Scientist: The target is a bacterial Rieske domain-containing protein, with the sequence MKKNITQNVQLNELVDAVKSRREFIAAGSAVALMGLGGAVGGGALFKYMFPTVTYGAPAKFLIPINDLPEIGDELLFEEMKTIVRRHSETEVAAISLVCTHLGCTVTRIETGFLCPCHGSQYDGDGNVVGGPAPKTLPWKEVKKVPGDQLEVNTGIDVPEYTYFKFA

The starting design is a nanobody, with the sequence QVQLVESGGGLVQAGGSLRLSCAASGFTSSDYFGYWYRQAPGKEREWVAAIESGGGGTRYADSVKGRFTISRDNAKNTVYLQMNSLKPEDTAVYYCNVIKINGRGDFDTYWGQGTQVTVSA

Here is the predicted structure of the unmutated complex.
Amino acid sequence: MKKNITQNVQLNELVDAVKSRREFIAAGSAVALMGLGGAVGGGALFKYMFPTVTYGAPAKFLIPINDLPEIGDELLFEEMKTIVRRHSETEVAAISLVCTHLGCTVTRIETGFLCPCHGSQYDGDGNVVGGPAPKTLPWKEVKKVPGDQLEVNTGIDVPEYTYFKFA
Amino acid sequence: QVQLVESGGGLVQAGGSLRLSCAASGFTSSDYFGYWYRQAPGKEREWVAAIESGGGGTRYADSVKGRFTISRDNAKNTVYLQMNSLKPEDTAVYYCNVIKINGRGDFDTYWGQGTQVTVSA
């Protein structure tokens, strides 16, 4: 039957995409990699297992309180494009490294941060001090969770200069 | 190694023009961002203009758009600020800032010593 419709509406599109990839990847490989890729993960629907990793990937991560840096220091979480800074014995903040102009990742420089894409400059707290960025680097939600750990949620913005008190 | 030498400041009447220069010696390529900042007495330093490492993209603070033009001469490794239609509010020490791209995500920041611009009413 047509639905079977699936084949001509939703599933069909998915199947065609899979076929298309197979057709040219056949040249690929070391198909070991393929064996694949798909599997998995999350099943055949994962788009490919993959977009969740690219953007809207929920970017919660954990930091044991014993792994927090010295007061005034910060840890860089490159994959999460976030720094976590220790403000005091009991307070931390999380600041995004995603430039507010067009979303490139900023890099630490002596005076704060630089976006290498269009030259936006930020101070150490993420305030814009030069270039085209229209607003501050977002500060992110931090919560205490069981096991003497902090959870940073890069999907939730908090007002700048929001320090989370964990003790 | 990199040195920034600013010139072109001075006293000018409102409505006049000045051209600031920032000679950046020590570069072997044009891989740097160029910026101008200014600081008026009793105020925080503020960004004025930026030019991208490729030389094509320019950006300006709203207060100077249409009056100021940043440019660069890569053969001379010099960044310019053409300031037209000057107002007393433009009175400040103007600073050149260069961020050099070293590759591998590495950058060096340089500042000039500043040049005074005074716009009389």

How does it sit?

Colleague: Every structure and change in binding here is a computed prediction, and none has been measured. Numbering runs sequentially along each chain, with no antibody scheme. The binder's Phe33, Tyr35, Glu52, Asn97, Ile99 and Phe107 gather around the target's stretch from Leu114 to Gln121. Framework residues Tyr37 and Trp47, with Arg59 of CDR2, cover the target loop from Val129 to Pro132.

Scientist: In CDR3, Phe107 rests on the target's Thr107, Leu114 and Pro116. What does Phe107 to Trp do?

Colleague: Predicted binding is much weaker. The mutant has no reliable pose, and the double ring may be too large for that patch.

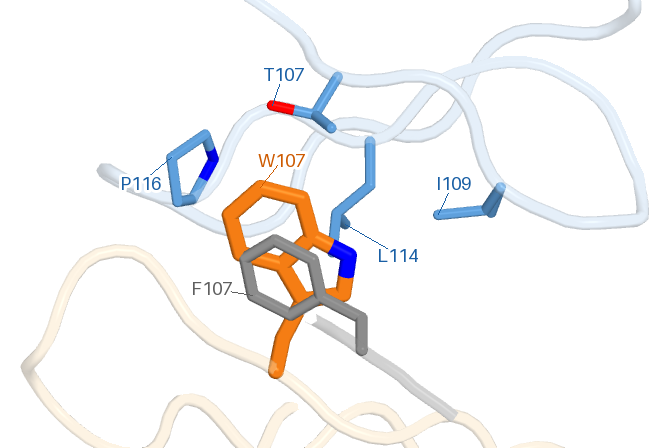
Phe107 to Trp near the target's Thr107, Leu114 and Pro116, with the old side chain gray, the new one orange and target residues blue. Here and below, any dashes link polar atoms that lie close in one sampled model; the discussion ignores those that don't recur across predictions.

Scientist: Asn97, also in CDR3, hydrogen-bonds to the target's Gln121. And Asn97 to Tyr?

Colleague: That is predicted to weaken binding. The placement becomes uncertain, perhaps because a long ring cannot reproduce a short amide's bond.

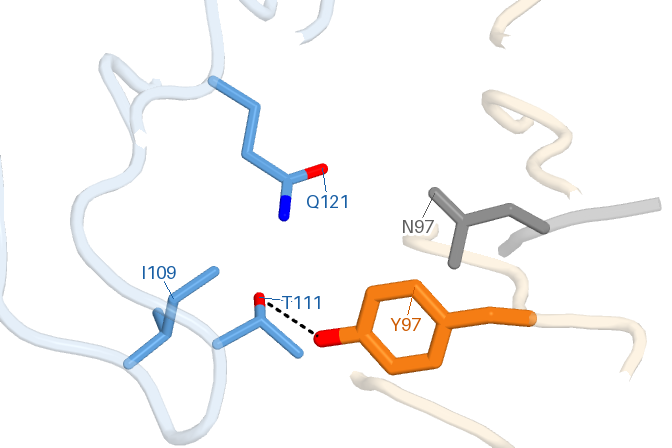
Asn97 to Tyr near the target's Ile109 and Gln121.

Scientist: What about Thr109 to Ile, where CDR3 just grazes the target's Ile109?

Colleague: It is a far poorer predicted binder, with no dependable pose. So light a contact doesn't explain the loss.

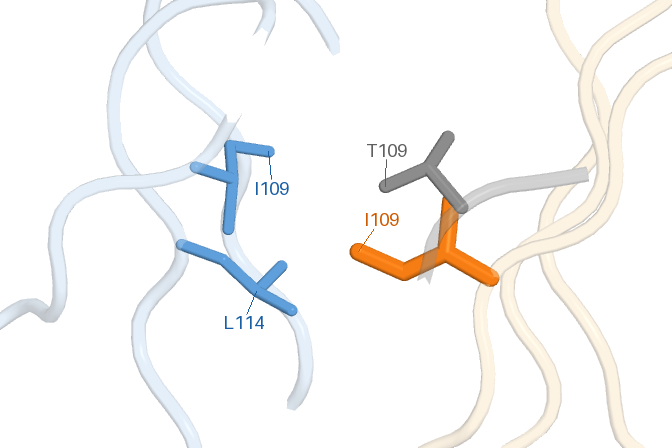
Thr109 to Ile near the target's Ile109 and Leu114.

Scientist: Ile99 in CDR3 lies against the target's Leu114 and Gln121. How does Ile99 to Leu fare?

Colleague: It is predicted to bind much worse, and its position is unresolved. Both residues are hydrophobic and equal in size, so isoleucine's branch near the backbone probably matters.

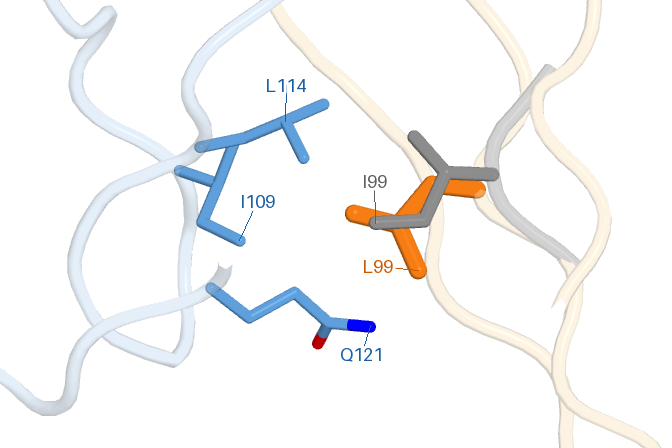
Ile99 to Leu near the target's Leu114 and Gln121.

Scientist: Tyr35 in CDR1 contacts the target's Gly119 and Gln121, hydrogen-bonding to the glycine's backbone. What follows from Tyr35 to Leu?

Colleague: Much weaker predicted binding, without a trustworthy pose. Leucine lacks both the hydroxyl and the flat ring, and either could be the cause.

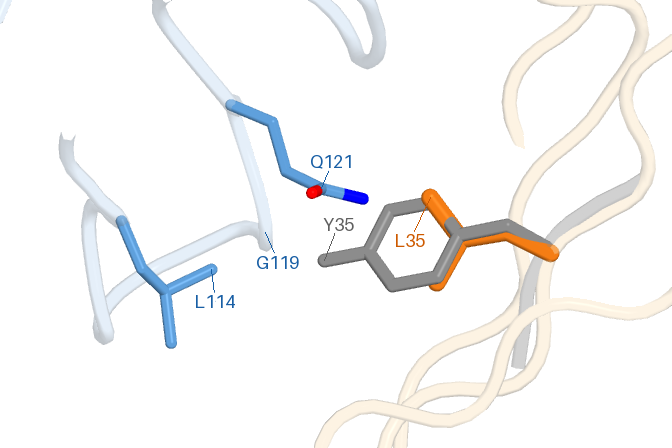
Tyr35 to Leu, overlaid on the earlier pose, near the target's Gly119 and Gln121.

Scientist: Back at the contact with the target's Leu114 and Gln121, what about Ile99 to Lys?

Colleague: The edit is predicted to weaken binding greatly, leaving the pose in doubt. Burying a charge is costly, but leucine also loses, so shape is the likelier common cause.

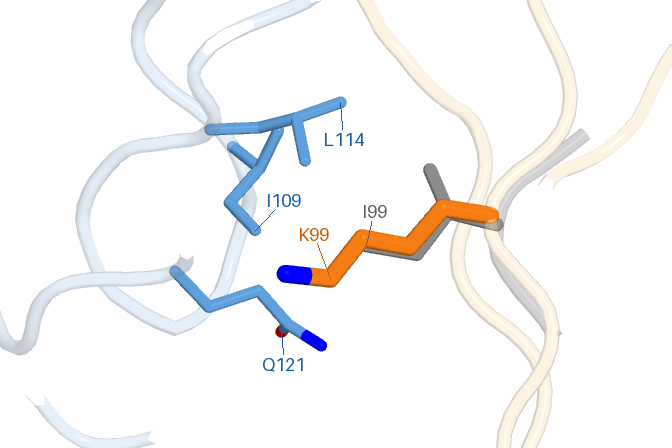
Ile99 to Lys, overlaid on the earlier pose, near the target's Leu114 and Gln121.

Scientist: Phe33 in CDR1 covers the target's Pro116, His118 and Gly119. What happens with Phe33 to Ser?

Colleague: The mutant is predicted to bind worse. It sits differently, and Ser33 makes no lasting contact, which suggests the ring helps hold the binder in place.

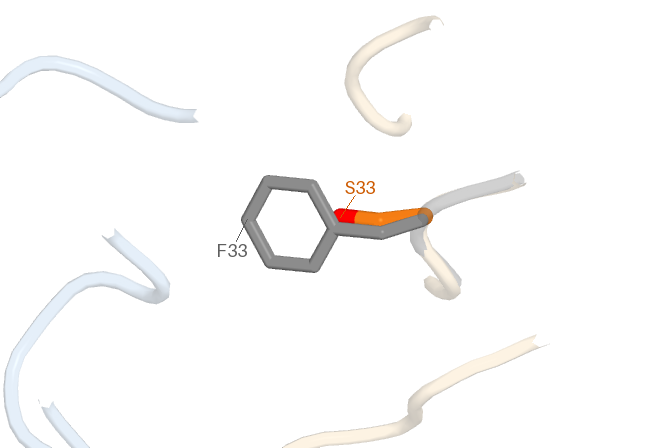
Phe33 to Ser, with the earlier binder overlaid on the mutant's pose and no target residue near enough to draw.

Scientist: Glu52 in CDR2 leans on the target's His118. How about Glu52 to Tyr?

Colleague: Predicted binding is far weaker, and no clear pose emerges. A rigid ring may fit beside the histidine less easily than a flexible chain.

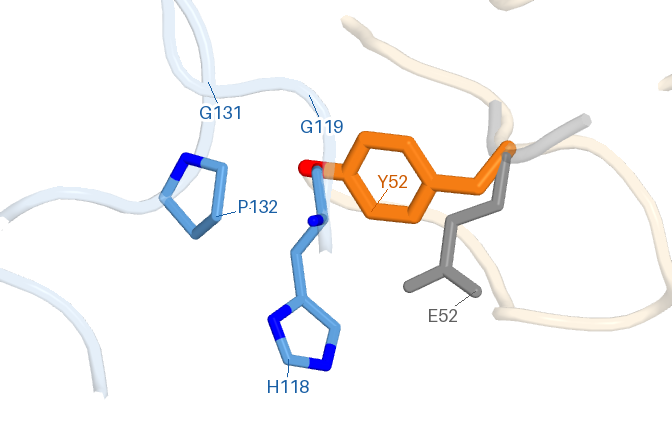
Glu52 to Tyr, overlaid on the earlier pose, near the target's His118 and Pro132.

Scientist: And Glu52 to Asp, at that same contact with the target's His118?

Colleague: It too is a much poorer predicted binder, with uncertain placement. Aspartate keeps the charge but is one carbon shorter, so glutamate's reach and shape seem to count.

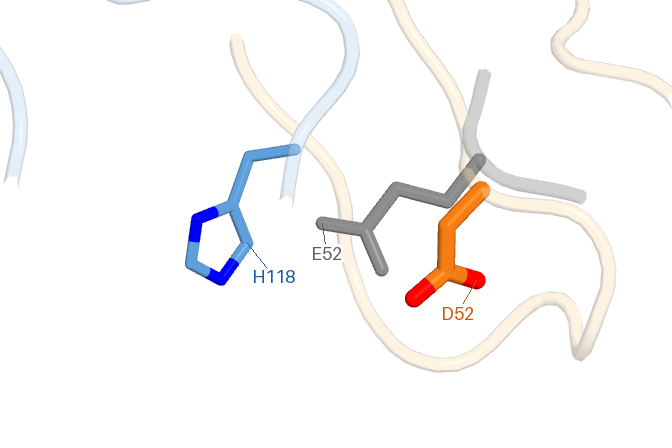
Glu52 to Asp near the target's His118.

Scientist: Asn102 in CDR3 has no consistent contact with the target. What does Asn102 to Leu give?

Colleague: It is predicted to bind far worse and has no settled pose. The contacts offer no explanation, though the loop's shape might depend on asparagine.

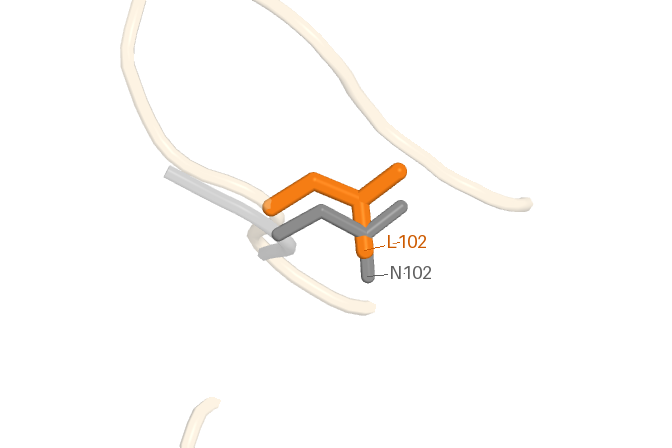
Asn102 to Leu, overlaid on the earlier pose, with no target residue near enough to draw.

Scientist: Arg59 in CDR2 meets the target's Pro132. What about Arg59 to Leu?

Colleague: That is predicted to weaken binding sharply, and the pose is unreliable. Leucine seems a natural partner for a proline ring, so the contact doesn't explain this.

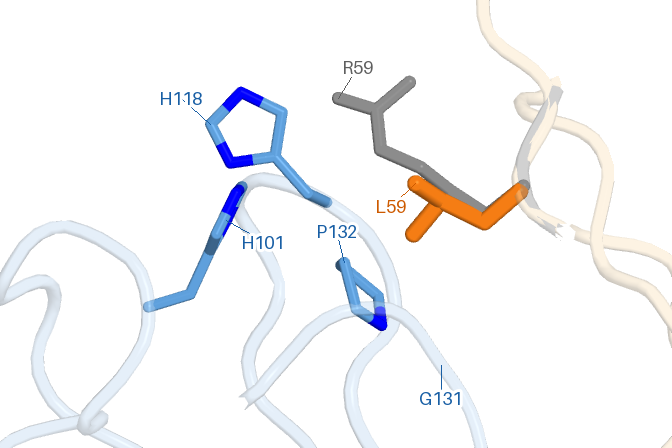
Arg59 to Leu, overlaid on the earlier pose, near the target's His118 and Pro132.

Scientist: How does Phe107 to Ser do, over the target's Thr107, Leu114 and Pro116?

Colleague: Predicted binding is much weaker, with no firm placement. Serine probably leaves that largely nonpolar patch uncovered. Taken with tryptophan, this points to a ring of phenylalanine's size.

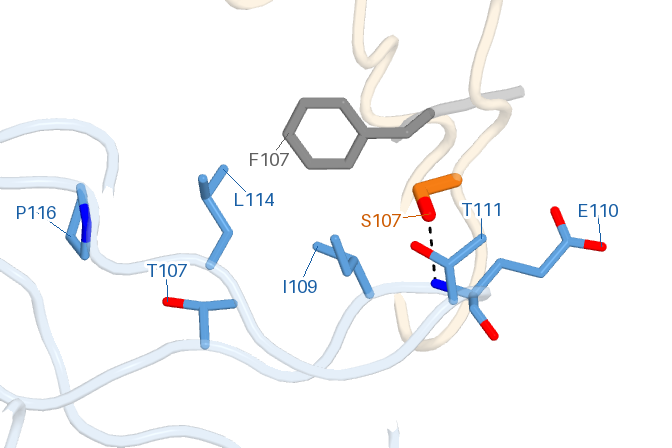
Phe107 to Ser near the target's Thr107, Leu114 and Pro116.

Scientist: Gly105 in CDR3 only brushes the target's Thr107. What comes of Gly105 to Gln?

Colleague: It is predicted to strengthen binding, and the mutant becomes the working design. Gln105 now rests against that threonine, probably supplying contact surface that glycine, with no side chain, cannot.

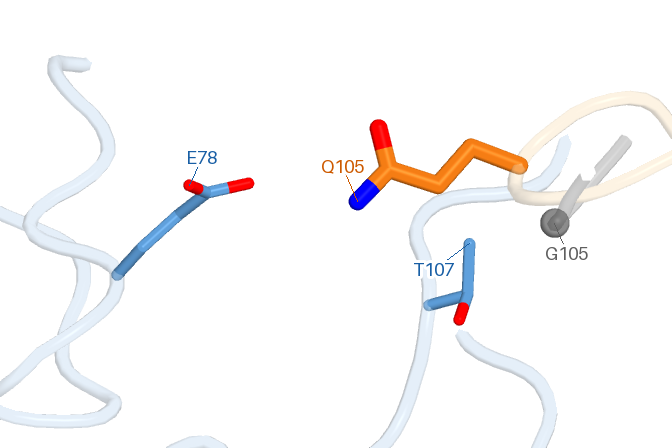
Gly105 to Gln near the target's Glu78 and Thr107.

Scientist: With Gln105 in place, what about Thr109 to Gln, at the faint contact with the target's Ile109?

Colleague: It is predicted to bind much worse than the working design, and its pose is doubtful. Nonpolar and polar replacements both lose, so threonine may support the binder's own structure.

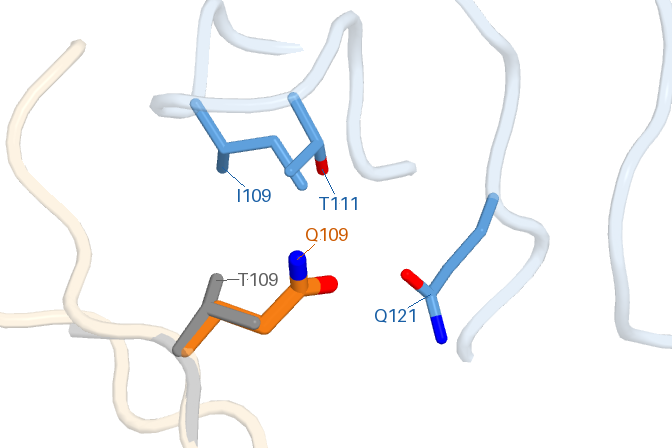
Thr109 to Gln, overlaid on the earlier pose, near the target's Ile109 and Gln121.

Scientist: And Arg59 to Pro, where the binder meets the target's Pro132?

Colleague: This is a better predicted binder, so the working design now carries Pro59 and Gln105. Pro59 keeps that contact. Given the leucine result, removing charge is unlikely to be the whole reason; proline's compact ring or stiff backbone may help.

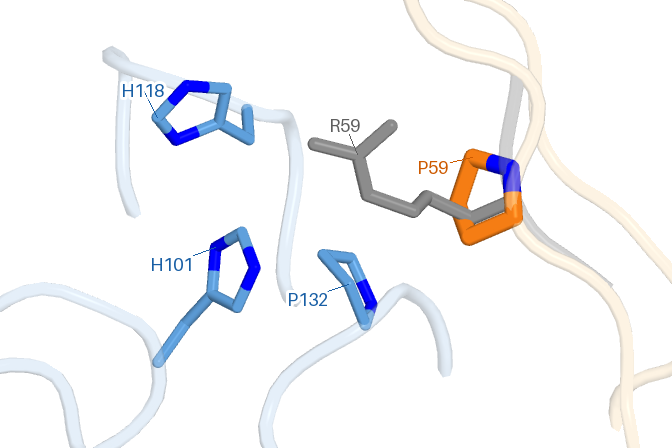
Arg59 to Pro near the target's His118 and Pro132.

Scientist: Ala50 in CDR2 scarcely reaches the target's Gly131. What does Ala50 to Leu do?

Colleague: Predicted binding is stronger, and Leu50 joins the working design. It lies against the target's Gly119, plausibly filling space that alanine leaves open.

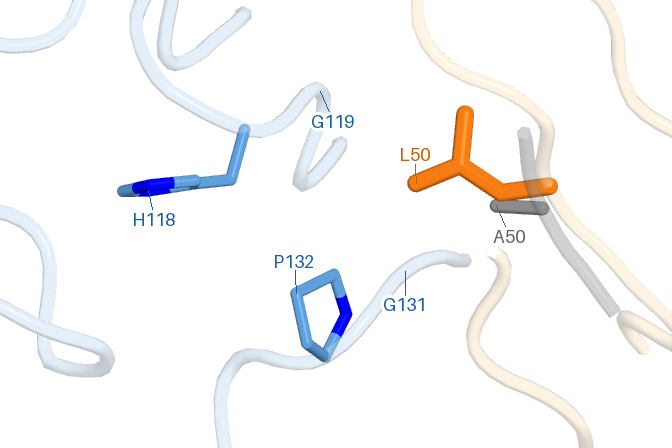
Ala50 to Leu near the target's Gly119 and Gly131.

Scientist: What about Phe33 to Asp, over the target's Pro116, His118 and Gly119?

Colleague: The edit is predicted to weaken binding greatly, and the binder cannot be placed reliably. A small charged group is probably a poor substitute for a ring against proline and backbone.

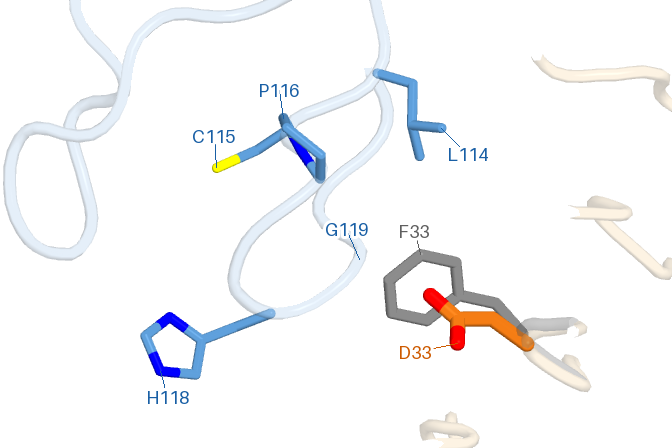
Phe33 to Asp, overlaid on the earlier pose, near the target's Pro116, His118 and Gly119.

Scientist: And Phe33 to Tyr, against those same target residues?

Colleague: It is a poorer predicted binder, so Phe33 stays. Tyr33 contacts the target's Leu114, Pro116 and Gly119 and hydrogen-bonds to the Pro116 backbone, but loses His118. The hydroxyl may shift the ring, costing more than the new bond repays.

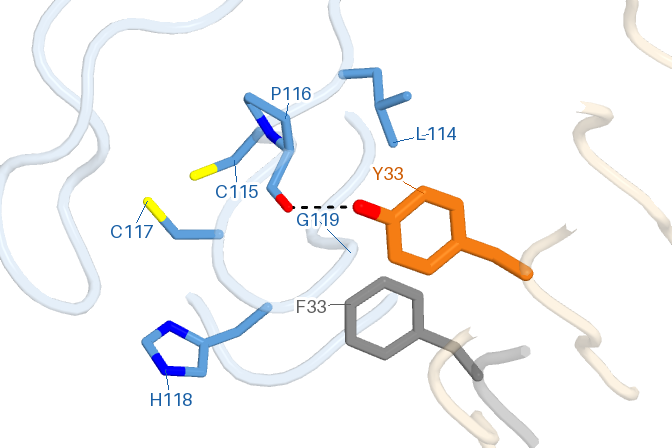
Phe33 to Tyr near the target's Leu114, Pro116, His118 and Gly119.

Scientist: Which design is best overall?

Colleague: The one combining Gly105 to Gln, Arg59 to Pro and Ala50 to Leu. It is predicted to bind far better than the start, with a confidently modelled interface. Its sequence is QVQLVESGGGLVQAGGSLRLSCAASGFTSSDYFGYWYRQAPGKEREWVALIESGGGGTPYADSVKGRFTISRDNAKNTVYLQMNSLKPEDTAVYYCNVIKINGRQDFDTYWGQGTQVTVSA

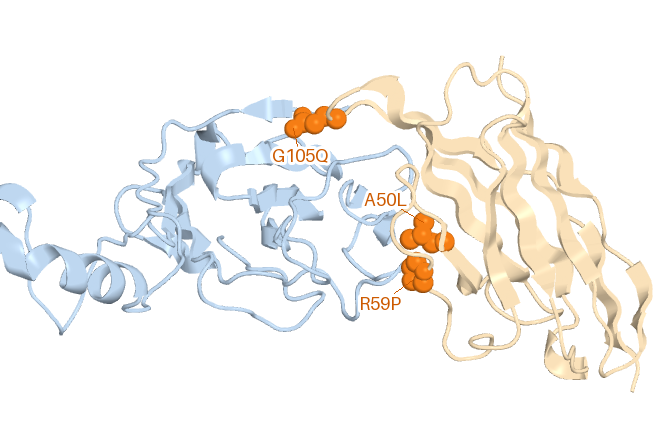
The whole final complex, with the target pale blue, the binder pale orange and side chains that differ from the start as orange spheres.

Scientist: So what does this target want from a binder?

Colleague: The predictions favor a closely fitted core: the binder's Phe33 over the target's Pro116, His118 and Gly119, Ile99 on the target's Leu114 and Gln121, and Phe107 on the target's Thr107, Ile109 and Leu114. They favor Glu52 beside the target's His118, and hydrogen bonds from Tyr35 to the target's Gly119 backbone and from Asn97 to its Gln121. The binder's Tyr37 and Trp47 also hold the target's Val129 to Gly131, though neither is varied here.

Predicted gains come from filling out light contacts, with the binder's Leu50 on the target's Gly119 and Gln105 on its Thr107, and from setting compact Pro59 against the target's Pro132. The predictions argue against resizing, reshaping or adding charge to the core, even conservatively, and against treating the binder's Asn102 and Thr109 as free to change just because they make little or no contact.